# Mutations in a minibinder against nucleoid-associated protein GXZ35_07070

A leucine near the end of the last helix marks the binding site on GXZ35_07070, a nucleoid-associated protein from the Terrabacteria group. It offers a 92-residue minibinder both a nonpolar side chain for packing and a backbone for hydrogen bonding. Every structure, gain, loss and neutral effect described here is computed rather than measured.

Target sequence: MNQSLMKKIKQMQQEMLETQQEIEQTEFTESAGGVVTVTINGMKHLLRVEIDGNFTIEGPEDVEMLGDMIVAACNQAYRQVEKLTEEKMSKYQALLGGMGSLF

Starting binder sequence: MSEEARRILRRLRKGELALAIAATELGPLISEEEFKAIVRSRLSEEDKRFIDLLLSIFREVRENPKSMPEDKRELRREFRPFGKIVRRIASS

Backbone model:
Amino acid sequence: MNQSLMKKIKQMQQEMLETQQEIEQTEFTESAGGVVTVTINGMKHLLRVEIDGNFTIEGPEDVEMLGDMIVAACNQAYRQVEKLTEEKMSKYQALLGGMGSLF
Amino acid sequence: MSEEARRILRRLRKGELALAIAATELGPLISEEEFKAIVRSRLSEEDKRFIDLLLSIFREVRENPKSMPEDKRELRREFRPFGKIVRRIASS
Repeated sequence: MNQSLMKKIKQMQQEMLETQQEIEQTEFTESAGGVVTVTINGMKHLLRVEIDGNFTIEGPEDVEMLGDMIVAACNQAYRQVEKLTEEKMSKYQALLGGMGSLF
Repeated sequence: MSEEARRILRRLRKGELALAIAATELGPLISEEEFKAIVRSRLSEEDKRFIDLLLSIFREVRENPKSMPEDKRELRREFRPFGKIVRRIASS
């Protein structure tokens, strides 16, 4: 194999690695109930939980509702991470034919 | 179109052949316009950098057939790191 072809193959490999790093660093922000906003990254690390300052707690039911909203917002953010990951996997399957189908 | 090219395309349609490997195998067998059509059926404009790299590989093999190794195991070794990257993404 000559150096020109090998260089092009390695450029494609580098491009895939850069895409993986971009996914891992991407931040996803989702909200629930108009009150809770969460941010996670592509590594599924929870980075921030923001609660609307106008939300008032008048009893234990409000505390439970707040917890439910945090869970909902987090699950929405995790679904977005999964969606991006699936989109990138689909592209790589087109390029590579899947991990067990090299030929 | 030759029978070898049809065999490669059939494997590609079945998901049995990587598009990057197909670019190397189809280089001497089909026109660039035919290969572009195949790539565009599988990748979108969002994938422009990968499309450009695939076309570059195809052209290199088409214009310089001696660039291909005599032993296909050498080519497979160069594609092995791609599988590693895909596994990392699948596990994230």

Initially, binder Leu19 and Ala20 hydrogen bond to this leucine, target Leu95, while binder helices 4 and 5 lie against the target's N-terminal and C-terminal helices. All mutations are in the binder, and target residues are identified as such.

## Trial 1: Asp47 to Leu

Asp47 to Leu is predicted to be deleterious relative to the starting design. This loop aspartate forms a salt bridge with target Lys91, which leucine cannot supply. Losing the charge pair may explain why the variant has no reliable bound model.

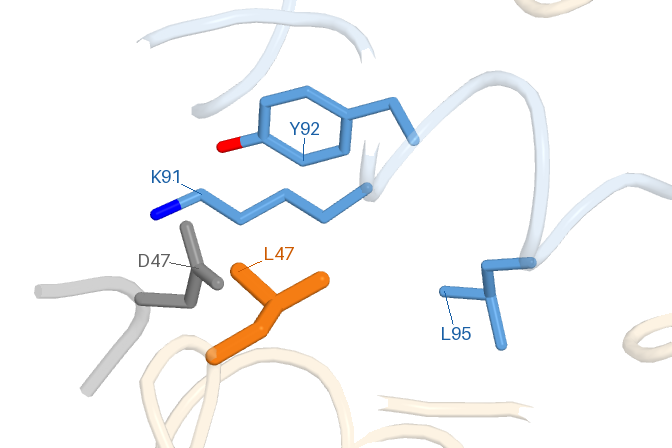
Asp47 to Leu, with the old side chain in gray, the new one in orange and target Lys91, Tyr92 and Leu95 in blue. Here and below, any dashes link polar atoms that lie close in one sampled model; the description keeps to bonds found in a majority of the models.

## Trial 2: Asp47 to Pro and Ser67 to Asp

With Asp47 to Pro and Ser67 to Asp, the design is predicted to bind more weakly. Ser67, in helix 5, shares a backbone hydrogen bond with target Asn2 and touches target Leu5. The variant's placement is uncertain. Proline again removes the charge facing target Lys91, but either mutation could be responsible.

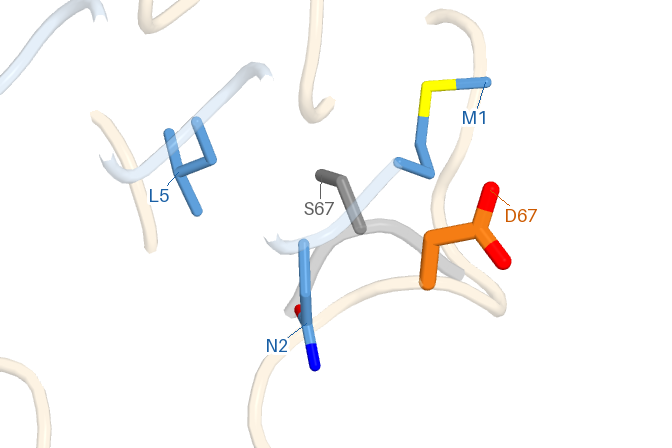
Ser67 to Asp beside target Met1, Asn2 and Leu5.

## Trial 3: Ile57 to Asn and Ala90 to Ile

Pairing Ile57 to Asn with Ala90 to Ile is predicted to be deleterious. Ile57 in helix 4 rests against target Leu5 and Lys8, and Ala90 in helix 5 against target Met89. A polar amide probably suits the first patch poorly, although no dependable pose emerges and the effects are not separated.

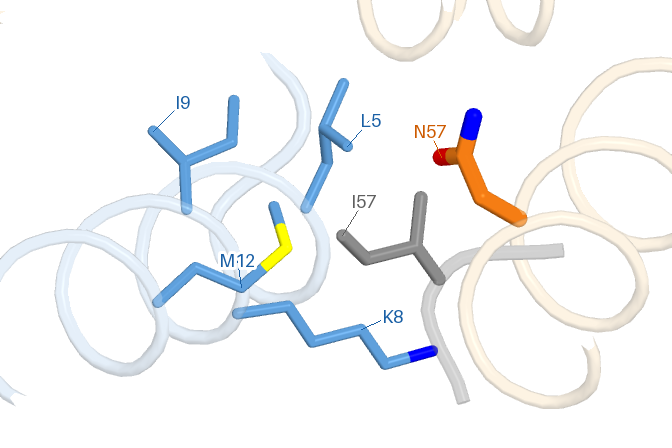
Ile57 to Asn with target Leu5, Lys8, Ile9 and Met12.

## Trial 4: Ala90 to Gly

Ala90 to Gly is predicted to be neutral. Without its methyl group, this residue only grazes target Met89, suggesting that the original contact contributes little. The mutation is not kept.

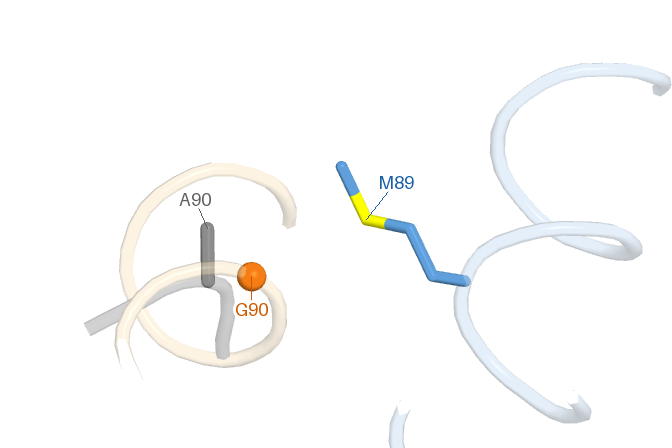
Ala90 to Gly next to target Met89.

## Trial 5: Arg11 to Trp and Arg88 to Tyr

The variant carrying Arg11 to Trp and Arg88 to Tyr is predicted to bind more weakly. Arg11 in helix 1 has no lasting target contact, whereas Arg88 in helix 5 lies against target Gln20. Both mutations exchange a flexible cation for an aromatic ring, but without a trustworthy pose the cause is unresolved. The starting design remains the current lead.

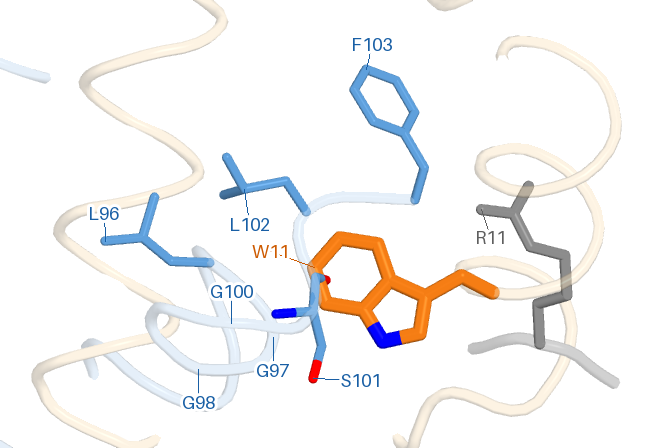
Arg11 to Trp, overlaid on the earlier pose, near target Leu96, Ser101, Leu102 and Phe103.

## Trial 6: Leu43 to Ile and Glu74 to Leu

Together, Leu43 to Ile and Glu74 to Leu are predicted to be beneficial, and both enter the current lead. Loop residue 43 keeps its contact with target Ala94. In helix 5, Glu74 touches target Met1, while Leu74 also reaches target Met6, plausibly a better match for these nonpolar side chains.

The binder also shifts. Its Asp71, Phe79 and Val86 gain contacts with target Met1, Leu96 and Gln93, respectively, and its Phe50 leaves target Glu15, Met16 and Leu95. Neither mutation can be credited alone.

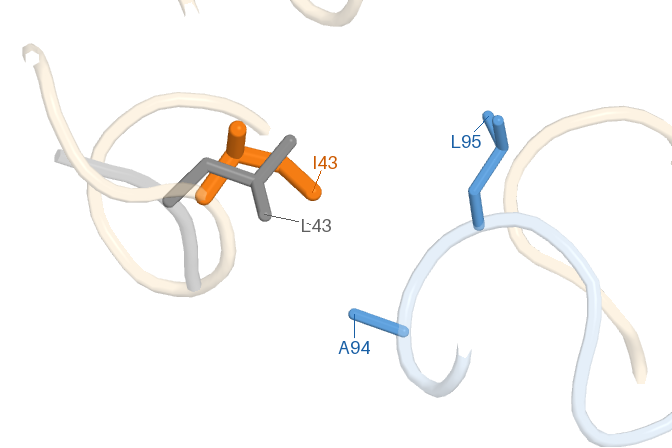
Leu43 to Ile by target Ala94 and Leu95, with the old binder overlaid on the new pose.

## Trial 7: Glu16 to Asn and Arg87 to Asn

Glu16 to Asn with Arg87 to Asn is predicted to be strongly deleterious. Loop residue Glu16 only brushes target Gly98 and Ser101, as Arg87 in helix 5 does target Gly100. Both charges are removed and the variant cannot be placed reliably, an effect these faint contacts do not explain.

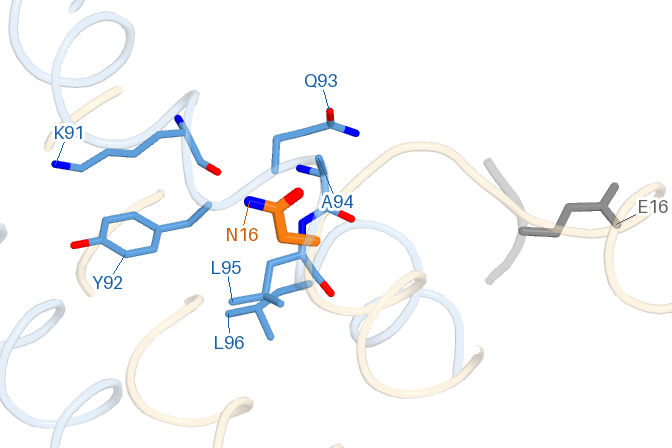
Glu16 to Asn, overlaid on the earlier pose, with target Lys91 through Leu96.

## Trial 8: Ile21 to Lys

After Ile21 to Lys, the design is predicted to bind far more weakly. In the current lead, this helix 2 isoleucine leans on target Met99. Lysine may be costly because it brings charge into a nonpolar setting, though there is no credible bound model to inspect.

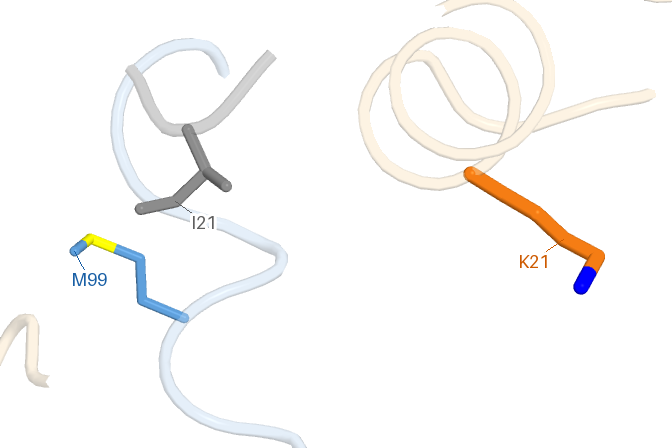
Ile21 to Lys, overlaid on the earlier pose, beside target Met99.

## Trial 9: Ile43 to Val

Ile43 to Val leaves predicted binding about the same. The shorter valine loses steady contact with target Ala94, while binder Asp52 gains a salt bridge with target Lys8. The changes may offset each other, or both may be minor. Ile43 stays.

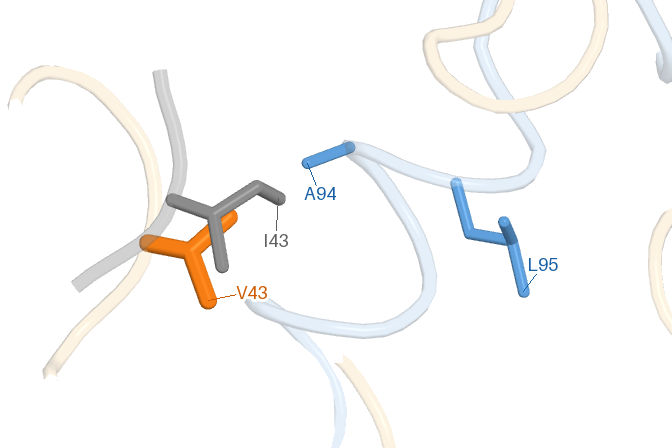
Ile43 to Val with target Ala94 and Leu95.

## Trial 10: Leu19 to Met and Phe82 to Val

Combining Leu19 to Met and Phe82 to Val is predicted to be strongly deleterious. Leu19 in helix 2 holds target Leu95 through packing and a backbone hydrogen bond, and Phe82 in helix 5 covers target Gln13, Met16 and Leu17. No convincing pose remains. Valine probably cannot fill the ring's space, and the more flexible methionine may add to the loss.

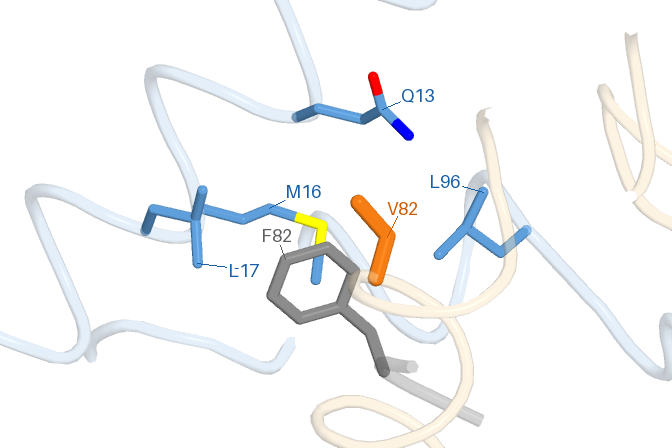
Phe82 to Val among target Gln13, Met16, Leu17 and Leu96.

## Trial 11: Leu75 to Ile and Ala90 to Leu

Leu75 to Ile plus Ala90 to Leu, both in helix 5, is predicted to be neutral. Residue 75 largely withdraws from target Ile9, while residue 90 extends from target Gln93 to target Glu86 and Met89 as well. Binder Asp52 also pairs with target Lys8. Gains and losses may balance, and neither mutation is retained.

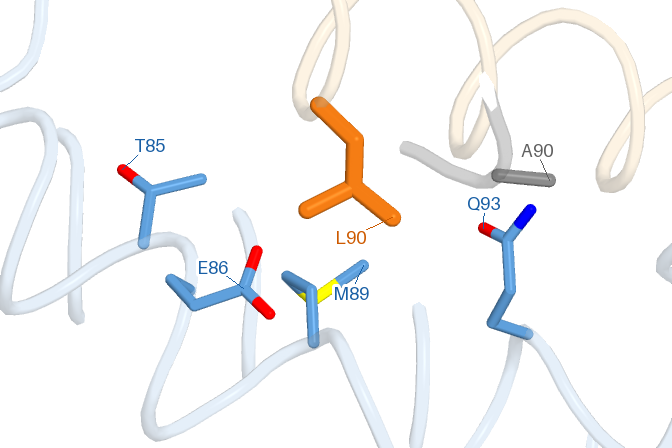
Ala90 to Leu by target Thr85, Glu86, Met89 and Gln93, with the old binder overlaid on the new pose.

## Trial 12: Ala18 to Ile

The Ala18 to Ile variant is predicted to bind much more weakly. This loop alanine nestles against target Leu96 and Met99, just before the segment that hydrogen bonds to target Leu95. The variant lacks a well-defined pose, possibly because a larger, β-branched side chain crowds that close approach.

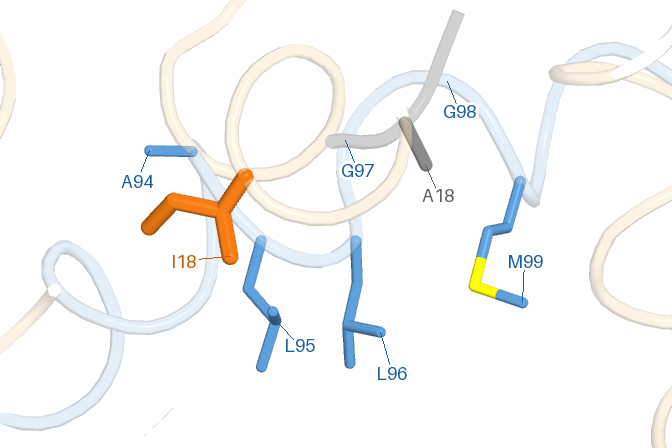
Ala18 to Ile, overlaid on the earlier pose, with target Ala94 through Met99.

## Trial 13: Leu74 to His and Ala90 to Gln

Predicted binding is essentially unchanged by Leu74 to His and Ala90 to Gln. Histidine preserves the contacts with target Met1 and Met6, so leucine may not be essential there. Residue 90 trades target Gln93 for target Gly97 and a hydrogen bond to the backbone of target Gly98. Binder Asp52 pairs with target Lys8, and binder Arg76 meets target Phe103. Despite these additions, the current lead stands.

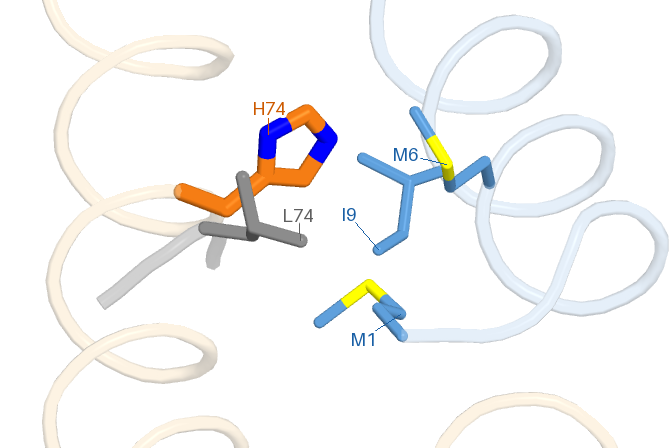
Leu74 to His with target Met1, Met6 and Ile9.

## Trial 14: Ala20 to Lys

Ala20 to Lys is predicted to be strongly deleterious. Ala20 in helix 2 sits against target Leu95, and their backbones hydrogen bond. A long, charged side chain may not fit so near this leucine, consistent with the absence of a reliable pose.

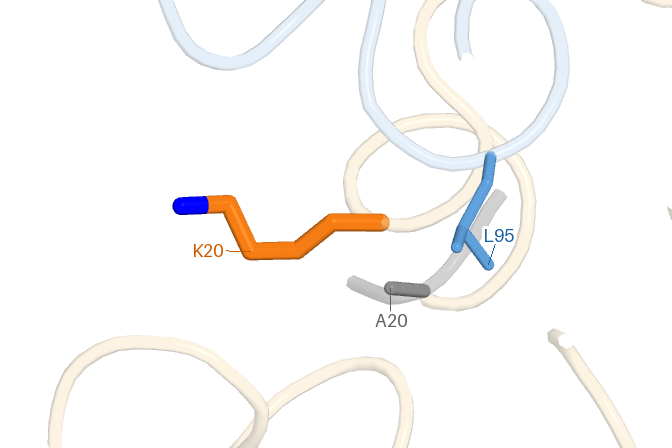
Ala20 to Lys, overlaid on the earlier pose, beside target Leu95.

## Trial 15: Phe50 to Gly and Val86 to Leu

With Phe50 to Gly and Val86 to Leu, the design is predicted to bind more tightly and becomes the current lead. Phe50 in helix 4 contacts target Met12, Lys91 and Tyr92, whereas glycine only skims target Met12 and Leu95. In helix 5, Leu86 keeps valine's contacts with target Gln93 and Leu96 and adds target Tyr92.

Binder Ile43, Arg49 and Asp52 gain packing against target Leu95, Met12 and Lys8, respectively, while binder Arg80 loses target Phe103. Removing the ring may let helix 4 settle as leucine takes over the tyrosine contact, but neither mutation is tested alone.

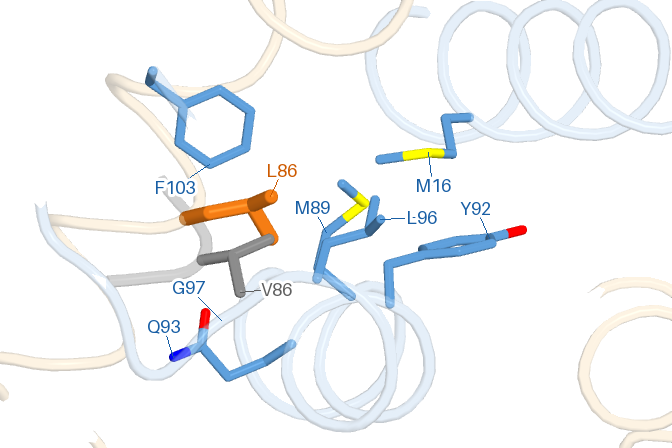
Val86 to Leu among target Met16, Met89, Tyr92, Gln93 and Leu96.

## Trial 16: Glu16 to Arg

Much weaker binding is predicted for Glu16 to Arg. The glutamate makes only glancing contact with target Gly98, so direct contacts do not explain why the variant has no dependable pose. Both this trial and trial 7 remove its negative charge, which may support the loop's shape or longer-range electrostatics.

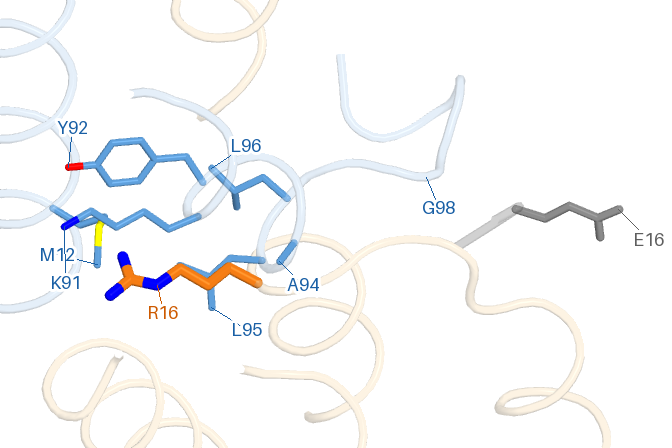
Glu16 to Arg, overlaid on the earlier pose, with target Lys91, Tyr92, Leu95, Leu96 and Gly98.

## Trial 17: Ile21 to Glu

Ile21 to Glu is predicted to be deleterious. Ile21 has no persistent target contact in the current lead, yet glutamate touches target Met99. Binder Leu19 gains packing and a backbone hydrogen bond with target Ala94, but binder Ala18, Ile43 and Ile89 lose target Met99, Ala94 and Thr85, respectively. Since lysine also fares poorly, a nonpolar residue here may help organize the binder itself.

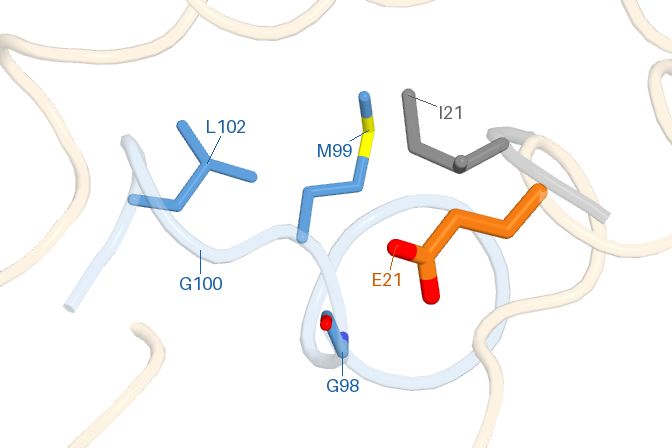
Ile21 to Glu near target Gly98, Met99, Gly100 and Leu102.

## Trial 18: Asp71 to Val

Asp71 to Val is predicted to be beneficial and is carried forward. By this stage the helix 5 aspartate has no stable target contact, whereas valine lies against target Met1 and Leu5, probably suiting their nonpolar side chains. Binder Glu70 also reaches target Met1, and the backbone of binder Ala18 hydrogen bonds to target Ser101. Binder Ala18, Ile57 and Glu78 give up interactions with target Met99, Leu5 and Gln13, respectively, the last a hydrogen bond.

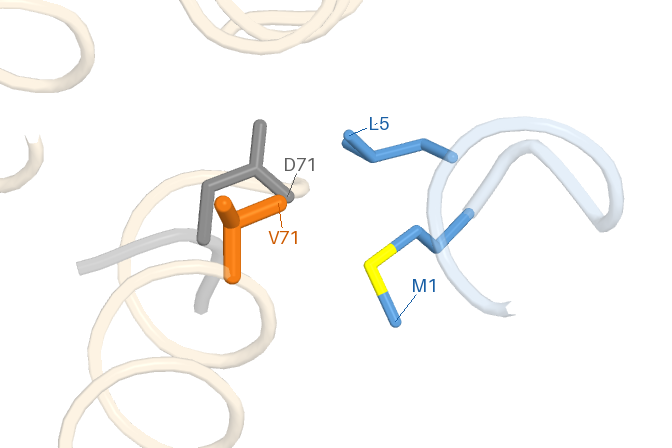
Asp71 to Val with target Met1 and Leu5.

## The final design

The best design overall carries Leu43 to Ile, Phe50 to Gly, Asp71 to Val, Glu74 to Leu and Val86 to Leu. It is predicted to bind far more tightly than the starting design, with a confidently modelled interface.

Final binder sequence: MSEEARRILRRLRKGELALAIAATELGPLISEEEFKAIVRSRISEEDKRGIDLLLSIFREVRENPKSMPEVKRLLRREFRPFGKILRRIASS

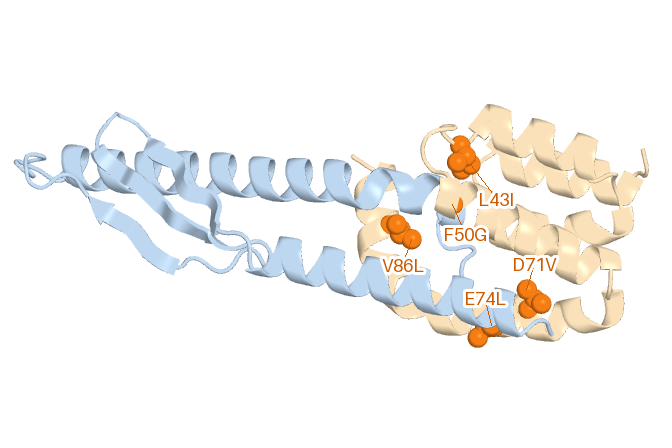
The final complex, with the target in pale blue, the binder in pale orange and side chains that differ from the start as orange spheres.

## What the target wants from a binder

The predictions favor a broad nonpolar face on helix 5. Binder Val71, Leu74 and Leu75 cover target Met1, Leu5, Met6 and Ile9, and the rings of binder Phe79 and Phe82 continue along target Met12, Met16 and Leu17. Binder Ile85, Leu86 and Ile89 supply aliphatic packing around target Met89, Tyr92 and Leu96. Complementary charges border this surface, with binder Arg49, Asp52 and Arg88 meeting target Glu15, Lys8 and Glu82, respectively.

Around target Leu95, the predictions favor backbone hydrogen bonds from binder Leu19 and Ala20, with small side chains at binder positions 18 and 20. They disfavor either charge at position 21 and loss of the acids at positions 16 and 47, although none of these three holds a steady target contact in the final model. Paired mutations also caution against a polar residue at 57 or a smaller one at 82. Binder positions 43 and 90 are more tolerant, and position 50 needs no side chain when Leu86 is present.